The starting design is a 116-residue nanobody that sits against 3-hydroxyacyl-ACP dehydratase, a fatty acid synthesis enzyme from Bacteroidota. Nothing here has been measured in a lab: the structures and the effects on binding are all computed.

Target sequence: MLHDNLYKIDAFTNVDGKIEASLTIDAAHKIFEGHFPGQPVLPGVCMMQIFKELLEKANGQKLFMYQADSSKFLSMVDPHQTRRLNFVIDYTSTEGYIKANGILKSEDVTFLKLSNCSFKVEIN

Starting nanobody: QLQLVESGGGLVQAGGSMRLSCAASGSTSNYFDGWHRQAPGKQRELVAAIVDGVTIYDDSVKGRFTISRDNTKNTVYLQMNSLKVEDTAVYYCARLDLSEKVKIYWGQGTQVTVSS

Predicted structure:
Amino acid sequence: MLHDNLYKIDAFTNVDGKIEASLTIDAAHKIFEGHFPGQPVLPGVCMMQIFKELLEKANGQKLFMYQADSSKFLSMVDPHQTRRLNFVIDYTSTEGYIKANGILKSEDVTFLKLSNCSFKVEIN
Amino acid sequence: QLQLVESGGGLVQAGGSMRLSCAASGSTSNYFDGWHRQAPGKQRELVAAIVDGVTIYDDSVKGRFTISRDNTKNTVYLQMNSLKVEDTAVYYCARLDLSEKVKIYWGQGTQVTVSS
């Protein structure tokens, strides 16, 4: 789980199927010490995991992604320049299923757009 | 610990195909695999990923690239078809390990050069 490890949630609302989350990235995290020191970039796989974790928080359940129609990685997140992020998620919930769109952005830049991502609740 | 080793890169003409392989030398139980690339003068960007039961592609490669995994060989592949000059980059496989302390593993990178 990346929450409270790679990022902190500074603010979180979940109203009528709309999540708005303000996040602070730990720019000192060891994942940024990797193969390219001096030019750290938040990995795209981490952005996908954050999206999933915010939906899990909103729904109180573990989720499994089984469909994604579109993912657009529009700009790179340098955690030293852009440590505060906003994730805006619109979702619908039907028993056992969630369909969501997401936008990861800062005040000036959009980093990621996700369209029609489908999740099912993981049953233990 | 876990190591990722890429292979399969090289020189190819535009319109051609190439398959990259990423062999993992270790065991992980809760993880996402992905391919990133870094073109000259650019930042590293996600190309494709396997997230739970779905494959995810950047729009620039969708329909041309296919990510897949062979669990019996602990190997992730990137099949690249209809290659364009703008696909020229160093390609890196990555594994985000979620099962213990959060960690990302990177391969050493493999050069793909697409000539016109």
């Amino acid at each position: 789980m990346l929450h409270d490890n790679l990022y902190k949630i500074d603010a979180f609302t979940n109203v009528d199927g709309k999540i708005e989350a303000s996040l602070t990235i730990d720019a000192a995290h060891k994942i940024f010490e990797g193969h390219f020191p001096g030019q750290p970039v938040l990995p795209g796989v981490c952005m996908m995991q954050i999206f999933k974790e915010l939906l899990e928080k909103a729904n109180g359940q573990k989720l499994f992604m089984y469909q994604a129609d579109s993912s657009k990685f529009l700009s790179m997140v340098d955690p030293h320049q852009t440590r505060r992020l906003n994730f805006v998620i619109d979702y619908t919930s039907t028993e056992g299923y969630i369909k969501a769109n997401g936008i990861l952005k800062s005040e000036d830049v959009t980093f990621l757009k996700l369209s029609n991502c489908s999740f099912k609740v993981e049953i233990n | 610990q876990l190591q990722l080793v890429e292979s399969g890169g090289g020189l190819v003409q535009a319109g051609g195909s190439m398959r990259l392989s990423c062999a993992a030398s270790g065991s992980t139980s809760n993880y996402f695999d992905g391919w990133h690339r870094q073109a000259p003068g650019k930042q590293r960007e996600l190309v494709a990923a396997i997230v739970d039961g779905v494959t995810i592609y950047d729009d620039s490669v969708k329909g041309r690239f296919t990510i897949s995994r062979d669990n019996t060989k602990n190997t992730v592949y990137l099949q690249m078809n209809s290659l364009k000059v703008e696909d020229t980059a160093v390609y890196y496989c990555a594994r985000l390990d979620l099962s213990e302390k959060v960690k990302i593993y990177w391969g050493q990178g493999t050069q793909v050069t697409v000539s016109s």

Residues are numbered sequentially along each chain, not by an antibody scheme. The binder's CDR2 loop lies along the target's strand residues from F64 to F73 and reaches M48 and K52 on a helix. CDR1 touches that helix at Q49, while CDR3 covers V45, C46 and the target's N-terminal loop. The binder's framework also takes part, resting on target residues such as F36 and M76.

Each trial makes swaps in the working design, the best binder so far. Swaps always refer to binder positions.

Trial 1 makes D58V and V102P. In CDR2, D58 hydrogen-bonds to the backbone of target F73, and in CDR3, V102 rests on target L2 and N5. In silico, predicted affinity improves over the starting design, and both swaps enter the working design. V58 now lies against F73, P102 keeps valine's partners, and binder W106 picks up target F36. Nonpolar contact with F73 may help, as may a loop stiffened by proline, but this trial cannot separate them.

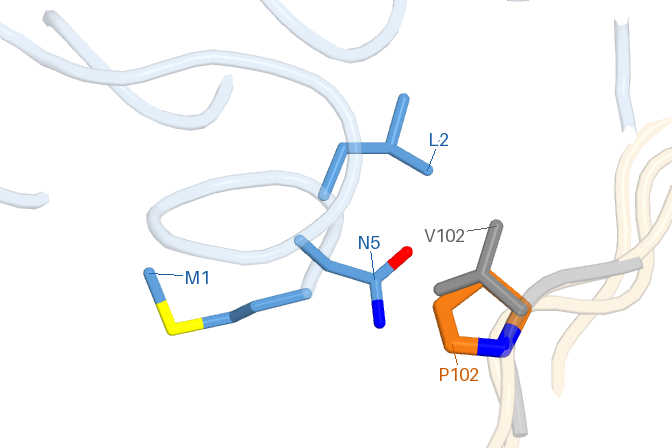
V102P beside target M1, L2 and N5, with the old side chain in gray, the new one in orange and target residues in blue. Each close-up shows one of several predicted models, with close polar atoms joined by dashes; the text goes by what most predictions agree on, which may be fewer bonds.

Trial 2 pairs D33F with D52M. D33 in CDR1 only grazes target V45. D52 in CDR2 forms a salt bridge with target K52, touches F64 and M65, and hydrogen-bonds to the M65 backbone. In simulations, the variant is predicted to bind far less favorably than the working design. F33 remains at the fringe, while M52 touches the same neighbors as aspartate without either polar bond. Losing those bonds is the likelier cause.

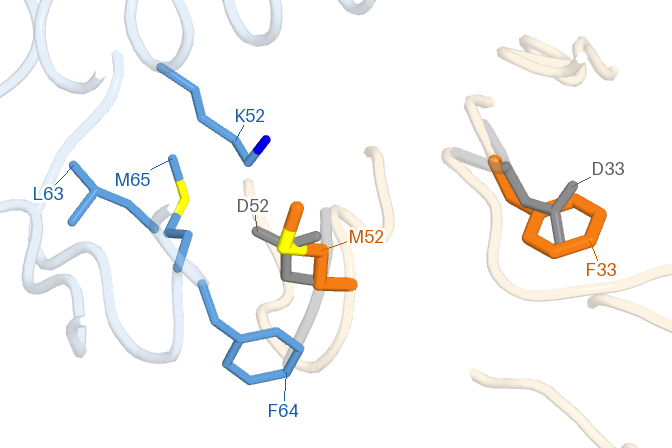
D52M and D33F, with target K52, L63, F64 and M65.

Trial 3 combines D52W with I56T, replacing the salt-bridging aspartate and a CDR2 isoleucine that leans on target M48. This form is predicted to grip the target much less tightly. W52 lies against target Q49, K52 and M65, and T56 hydrogen-bonds to target S71. The salt bridge is gone, as is the backbone bond from binder G53 to target M65, suggesting that CDR2 sits less snugly on the strand.

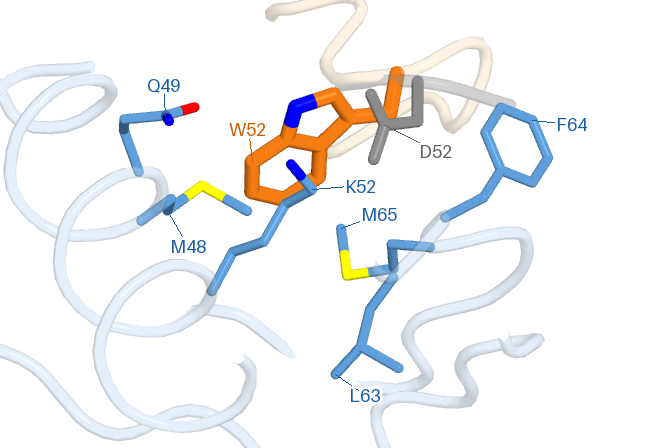
D52W among target M48, Q49, K52, L63, F64 and M65.

Trial 4 makes I56W alone, enlarging the side chain that meets target M48. With this swap, computed affinity drops sharply. Tryptophan reaches target M48, M65, A68, S70, S71, L114 and C117, so lack of contact does not explain the result. The ring may be too bulky to settle there without strain.

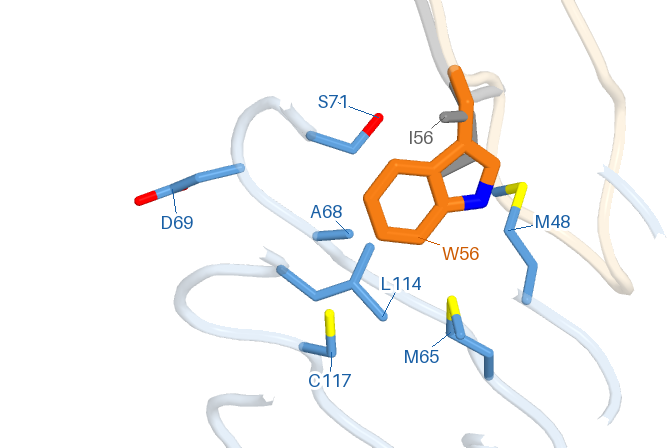
I56W with target M48, M65, A68, D69, S71, L114 and C117.

Trial 5 brings D33K and L96S. D33 is at the edge of the interface, whereas L96 in CDR3 nestles against target L2, V45 and C46. Should both swaps be made, modelled recognition of the target deteriorates. K33 finds no stable partner, S96 merely brushes V45, and binder V51 and V58 lose contacts too. A small polar serine probably leaves this hydrophobic patch poorly covered, though the charge reversal could contribute.

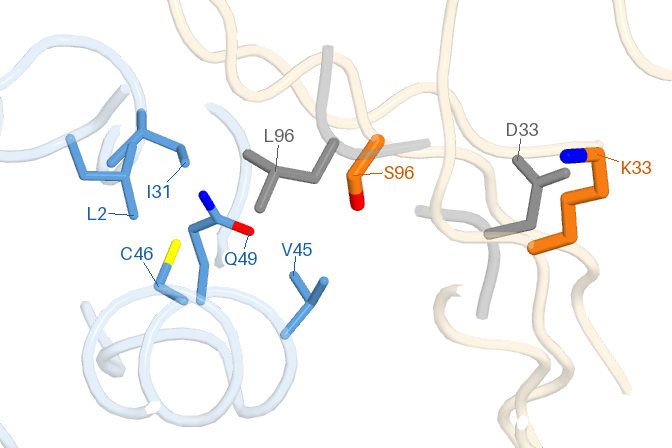
L96S and D33K, with target L2, I31, V45, C46 and Q49.

Trial 6 is F32N, replacing the CDR1 ring that rests on target Q49. The swap is expected to weaken binding. Asparagine hydrogen-bonds to Q49, but that apparently does not repay the lost nonpolar surface. Polar groups must give up water to bond with each other, so the net gain is often small.

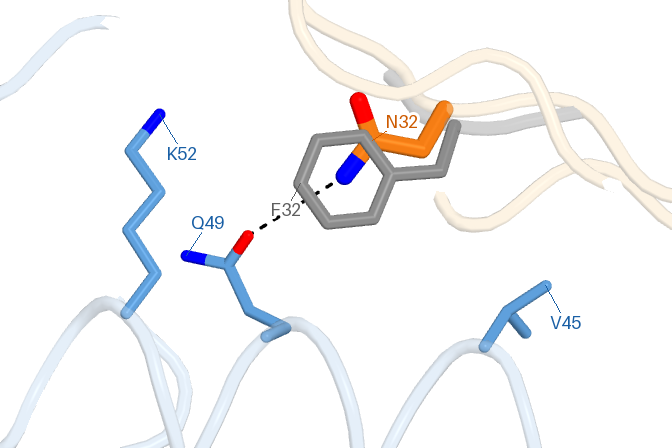
F32N beside target V45, Q49 and K52.

Trial 7 changes the same ring with F32I and adds V51A, at a CDR2 valine touching target M48 and M65. In silico, predicted affinity declines relative to the working design. I32 keeps Q49 and adds target V45, while A51 loses M48 and hardly reaches M65. The shortened side chain at 51 looks the more likely culprit, although neither swap is tested alone.

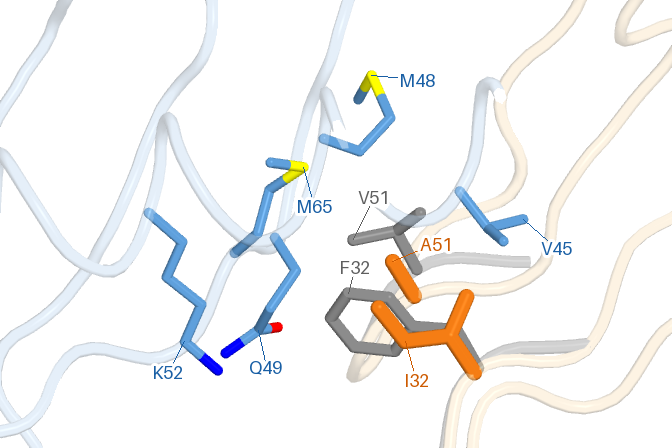
F32I and V51A, with target V45, M48, Q49, K52 and M65.

Trial 8, V58D, returns the valine on target F73 to the original aspartate. In simulations of the complex, this variant is predicted to bind less favorably. D58 regains its hydrogen bond and still touches F73, but the binder loses G53's backbone bond and some CDR3 contact with target L2 and N5. Because P102 stays, the comparison supports valine in its own right, perhaps because a charge is costly to bury here.

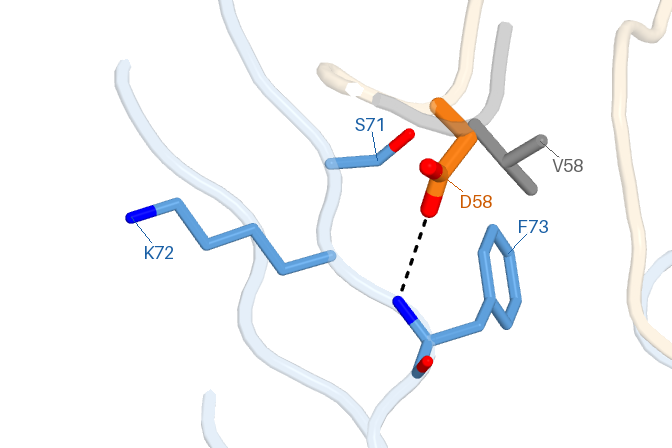
V58D next to target S71, K72 and F73.

Trial 9 swaps CDR2 neighbors with G53V and V54Y. G53 bonds backbone to backbone with target M65, and V54 lies over M65, Y66 and Q67. The predicted grip is far looser. V53 touches target F64 but lacks the backbone bond, and Y54 keeps Y66 and Q67 while losing M65. Added bulk, or the loss of glycine's flexibility, may keep the two backbones from pairing.

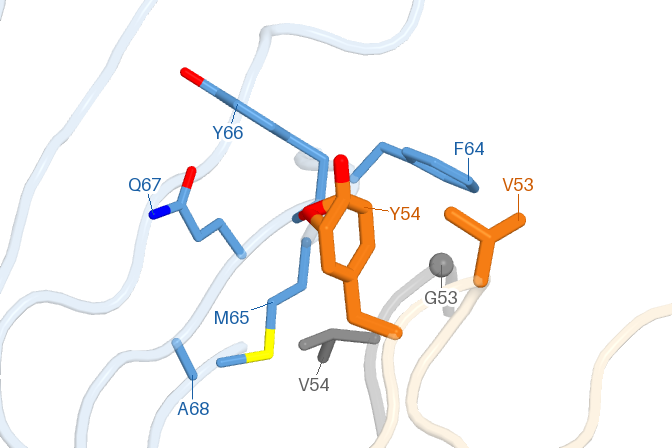
V54Y and G53V along target F64, M65, Y66, Q67 and A68.

Trial 10 makes F32K, putting a positive charge in place of the ring on target Q49. Modelled affinity is roughly preserved, and the working design keeps F32. Lysine rests on target V45, close to the like charge of target K52, while binder I56 gains target S71 and F73. Lysine's long hydrocarbon stem may supply nonpolar contact that asparagine cannot.

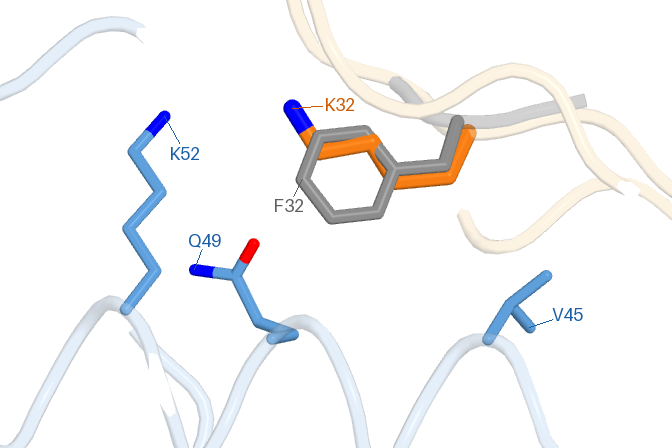
F32K beside target V45, Q49 and K52.

Trial 11 combines D52E with L98D. D52 pairs with target K52, and L98 in CDR3 touches target L2 and Q49. With both swaps, recognition is predicted to deteriorate badly. E52 keeps the salt bridge and the bond to the M65 backbone, but sits near target E122. D98 hydrogen-bonds to target Q49 and the M1 backbone, but sits near target E53. Repulsion between negative charges at either site could outweigh those bonds.

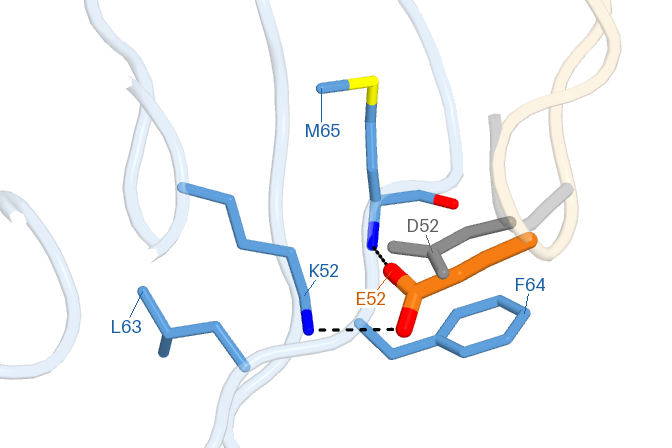
D52E with target K52, L63, F64 and M65.

Trial 12 makes F32Y and P102D, altering the ring on target Q49 and the proline on target L2 and N5. The pair is expected to weaken binding greatly. The variant cannot be placed reliably on the target, so there are no trustworthy contacts to explain why.

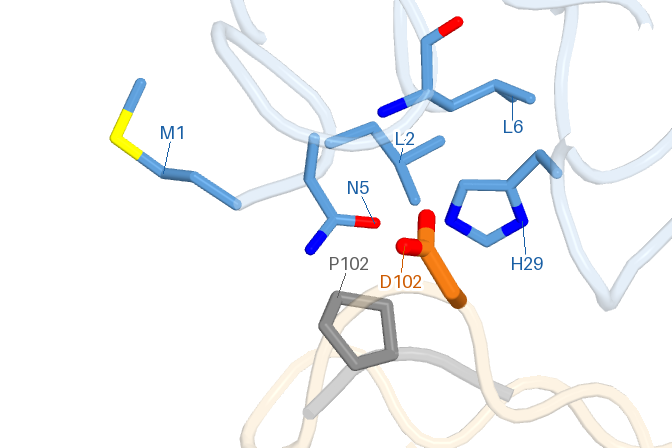
P102D, laid onto the working design's pose, with target M1, L2, N5, L6 and H29.

Trial 13 is L98H, at the leucine touching target L2 and Q49. In silico, predicted affinity is about on par with the working design, which retains leucine. Histidine keeps Q49 and gives up L2, while its backbone and that of binder S99 bond to the backbone of target M1. These gains and losses may roughly cancel.

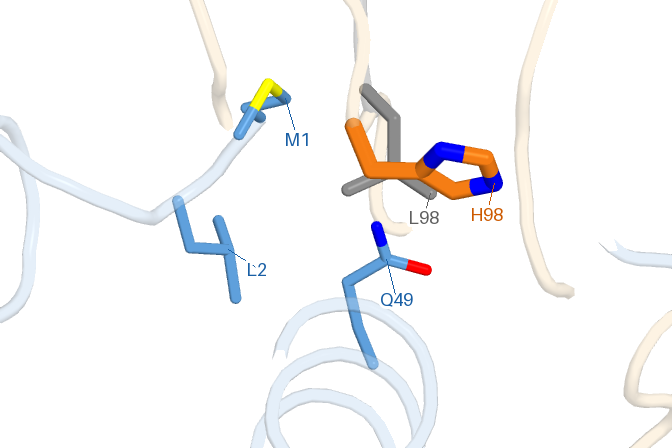
L98H near target M1, L2 and Q49.

Trial 14 makes D52Y alone, replacing the aspartate that bonds to target K52 and the M65 backbone. In simulations, the variant is expected to bind far less favorably, and no dependable binding pose emerges. Tyrosine is bulky and cannot form the salt bridge, and either feature could be responsible.

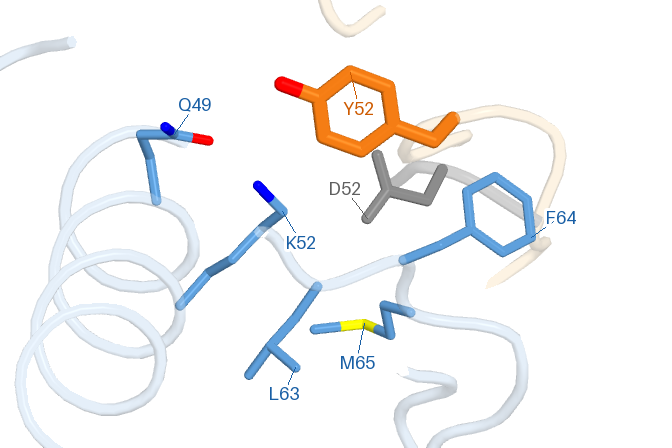
D52Y with target Q49, K52, L63, F64 and M65.

Trial 15, V54A, trims the valine lying over target M65, Y66 and Q67. This form is predicted to grip more tightly, and A54 joins the working design. Alanine keeps those partners and adds a backbone-to-backbone hydrogen bond with M65, although binder W106 lets go of target F36. A smaller side chain plausibly lets the backbones draw closer, which also fits the loss of M65 contact with tyrosine here.

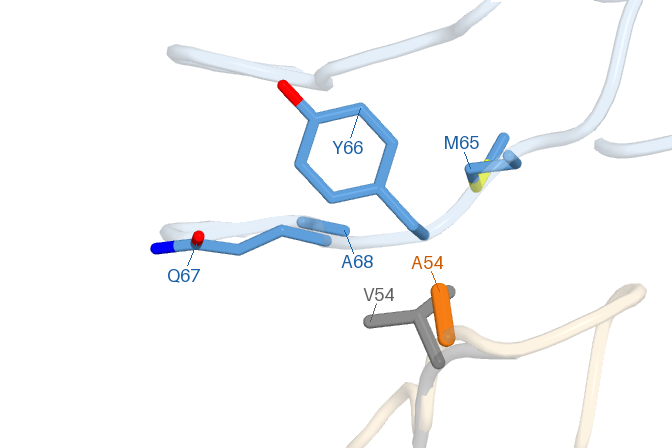
V54A along target M65, Y66, Q67 and A68.

Trial 16 makes K103Y and I104M in CDR3. K103 has no lasting partner, and I104 sits on target I31 and P43. Where both are swapped, computed affinity climbs, and the pair is carried forward. Y103 lies against target K30, M104 trades I31 for V45 while keeping P43, and binder W106 regains target F36. Some contacts lapse, including binder V58 on target F73. Broader coverage by CDR3 may explain the gain, but neither swap can claim it alone.

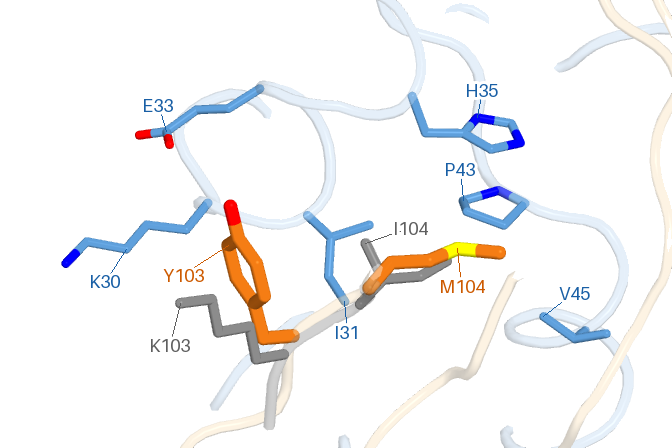
I104M and K103Y, with target K30, I31, E33, H35, P43 and V45.

Trial 17 pairs D52S with G53Y. Both old residues hydrogen-bond to the backbone of target M65, and D52 also bridges to target K52. Should these swaps be made, predicted recognition deteriorates steeply. Y53 keeps its backbone bond and touches target F64 and Y66, but S52 makes neither of aspartate's polar bonds. That loss probably matters, though tyrosine's bulk may add to it.

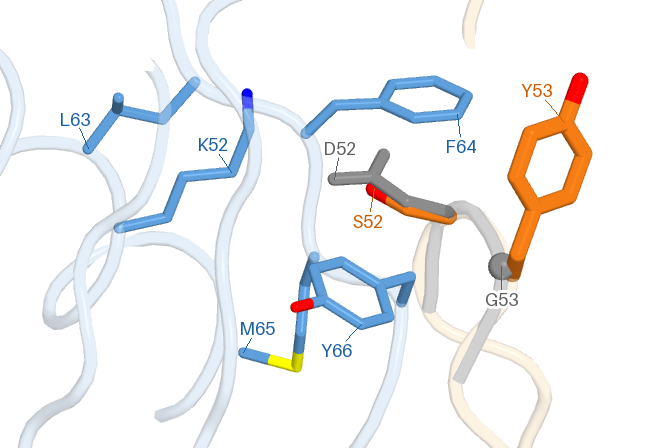
D52S and G53Y, with target K52, L63, F64, M65 and Y66.

The best design overall comes from trial 16 and carries V54A, D58V, V102P, K103Y and I104M. It is predicted to bind far better than the start, with a confidently modelled interface.

Its sequence: QLQLVESGGGLVQAGGSMRLSCAASGSTSNYFDGWHRQAPGKQRELVAAIVDGATIYVDSVKGRFTISRDNTKNTVYLQMNSLKVEDTAVYYCARLDLSEKPYMYWGQGTQVTVSS

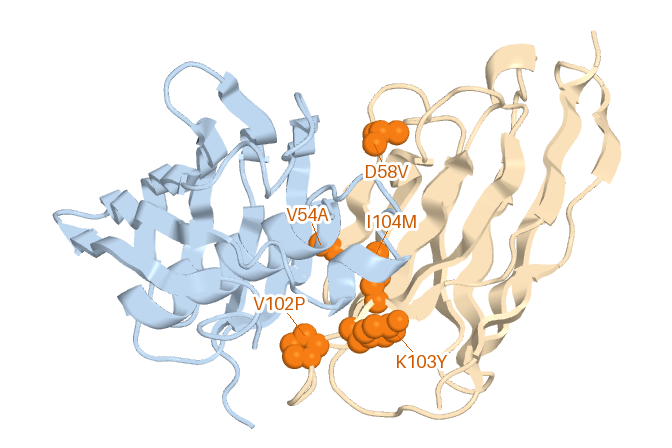
The whole final complex, with the target in pale blue, the binder in pale orange and side chains that differ from the start as orange spheres.

What does this target want from a binder? The predictions favor a CDR2 held close to the strand around target M65. That means aspartate at binder position 52, pairing with target K52 and the M65 backbone, followed by glycine at 53 and alanine at 54. Moderately sized nonpolar side chains suit the surrounding binder positions: valine at 51 and 58, and isoleucine at 56.

Toward the target's helix and nearby loops, the predictions favor largely nonpolar coverage from binder F32, L96, L98, P102, Y103 and M104, though the evidence for 96 and 102 to 104 comes from paired swaps. Lysine is tolerated at 32 and histidine at 98.

The predictions argue against replacing binder D52, placing tryptophan at 56, or using asparagine at 32 or aspartate at 58. Paired swaps also caution against bulk at 53 and 54, shrinking 51 or 96, and acidic side chains at 98 or 102. On this modelled surface, an extra contact or hydrogen bond seems to pay only when the side chain's size and charge also suit its neighbors.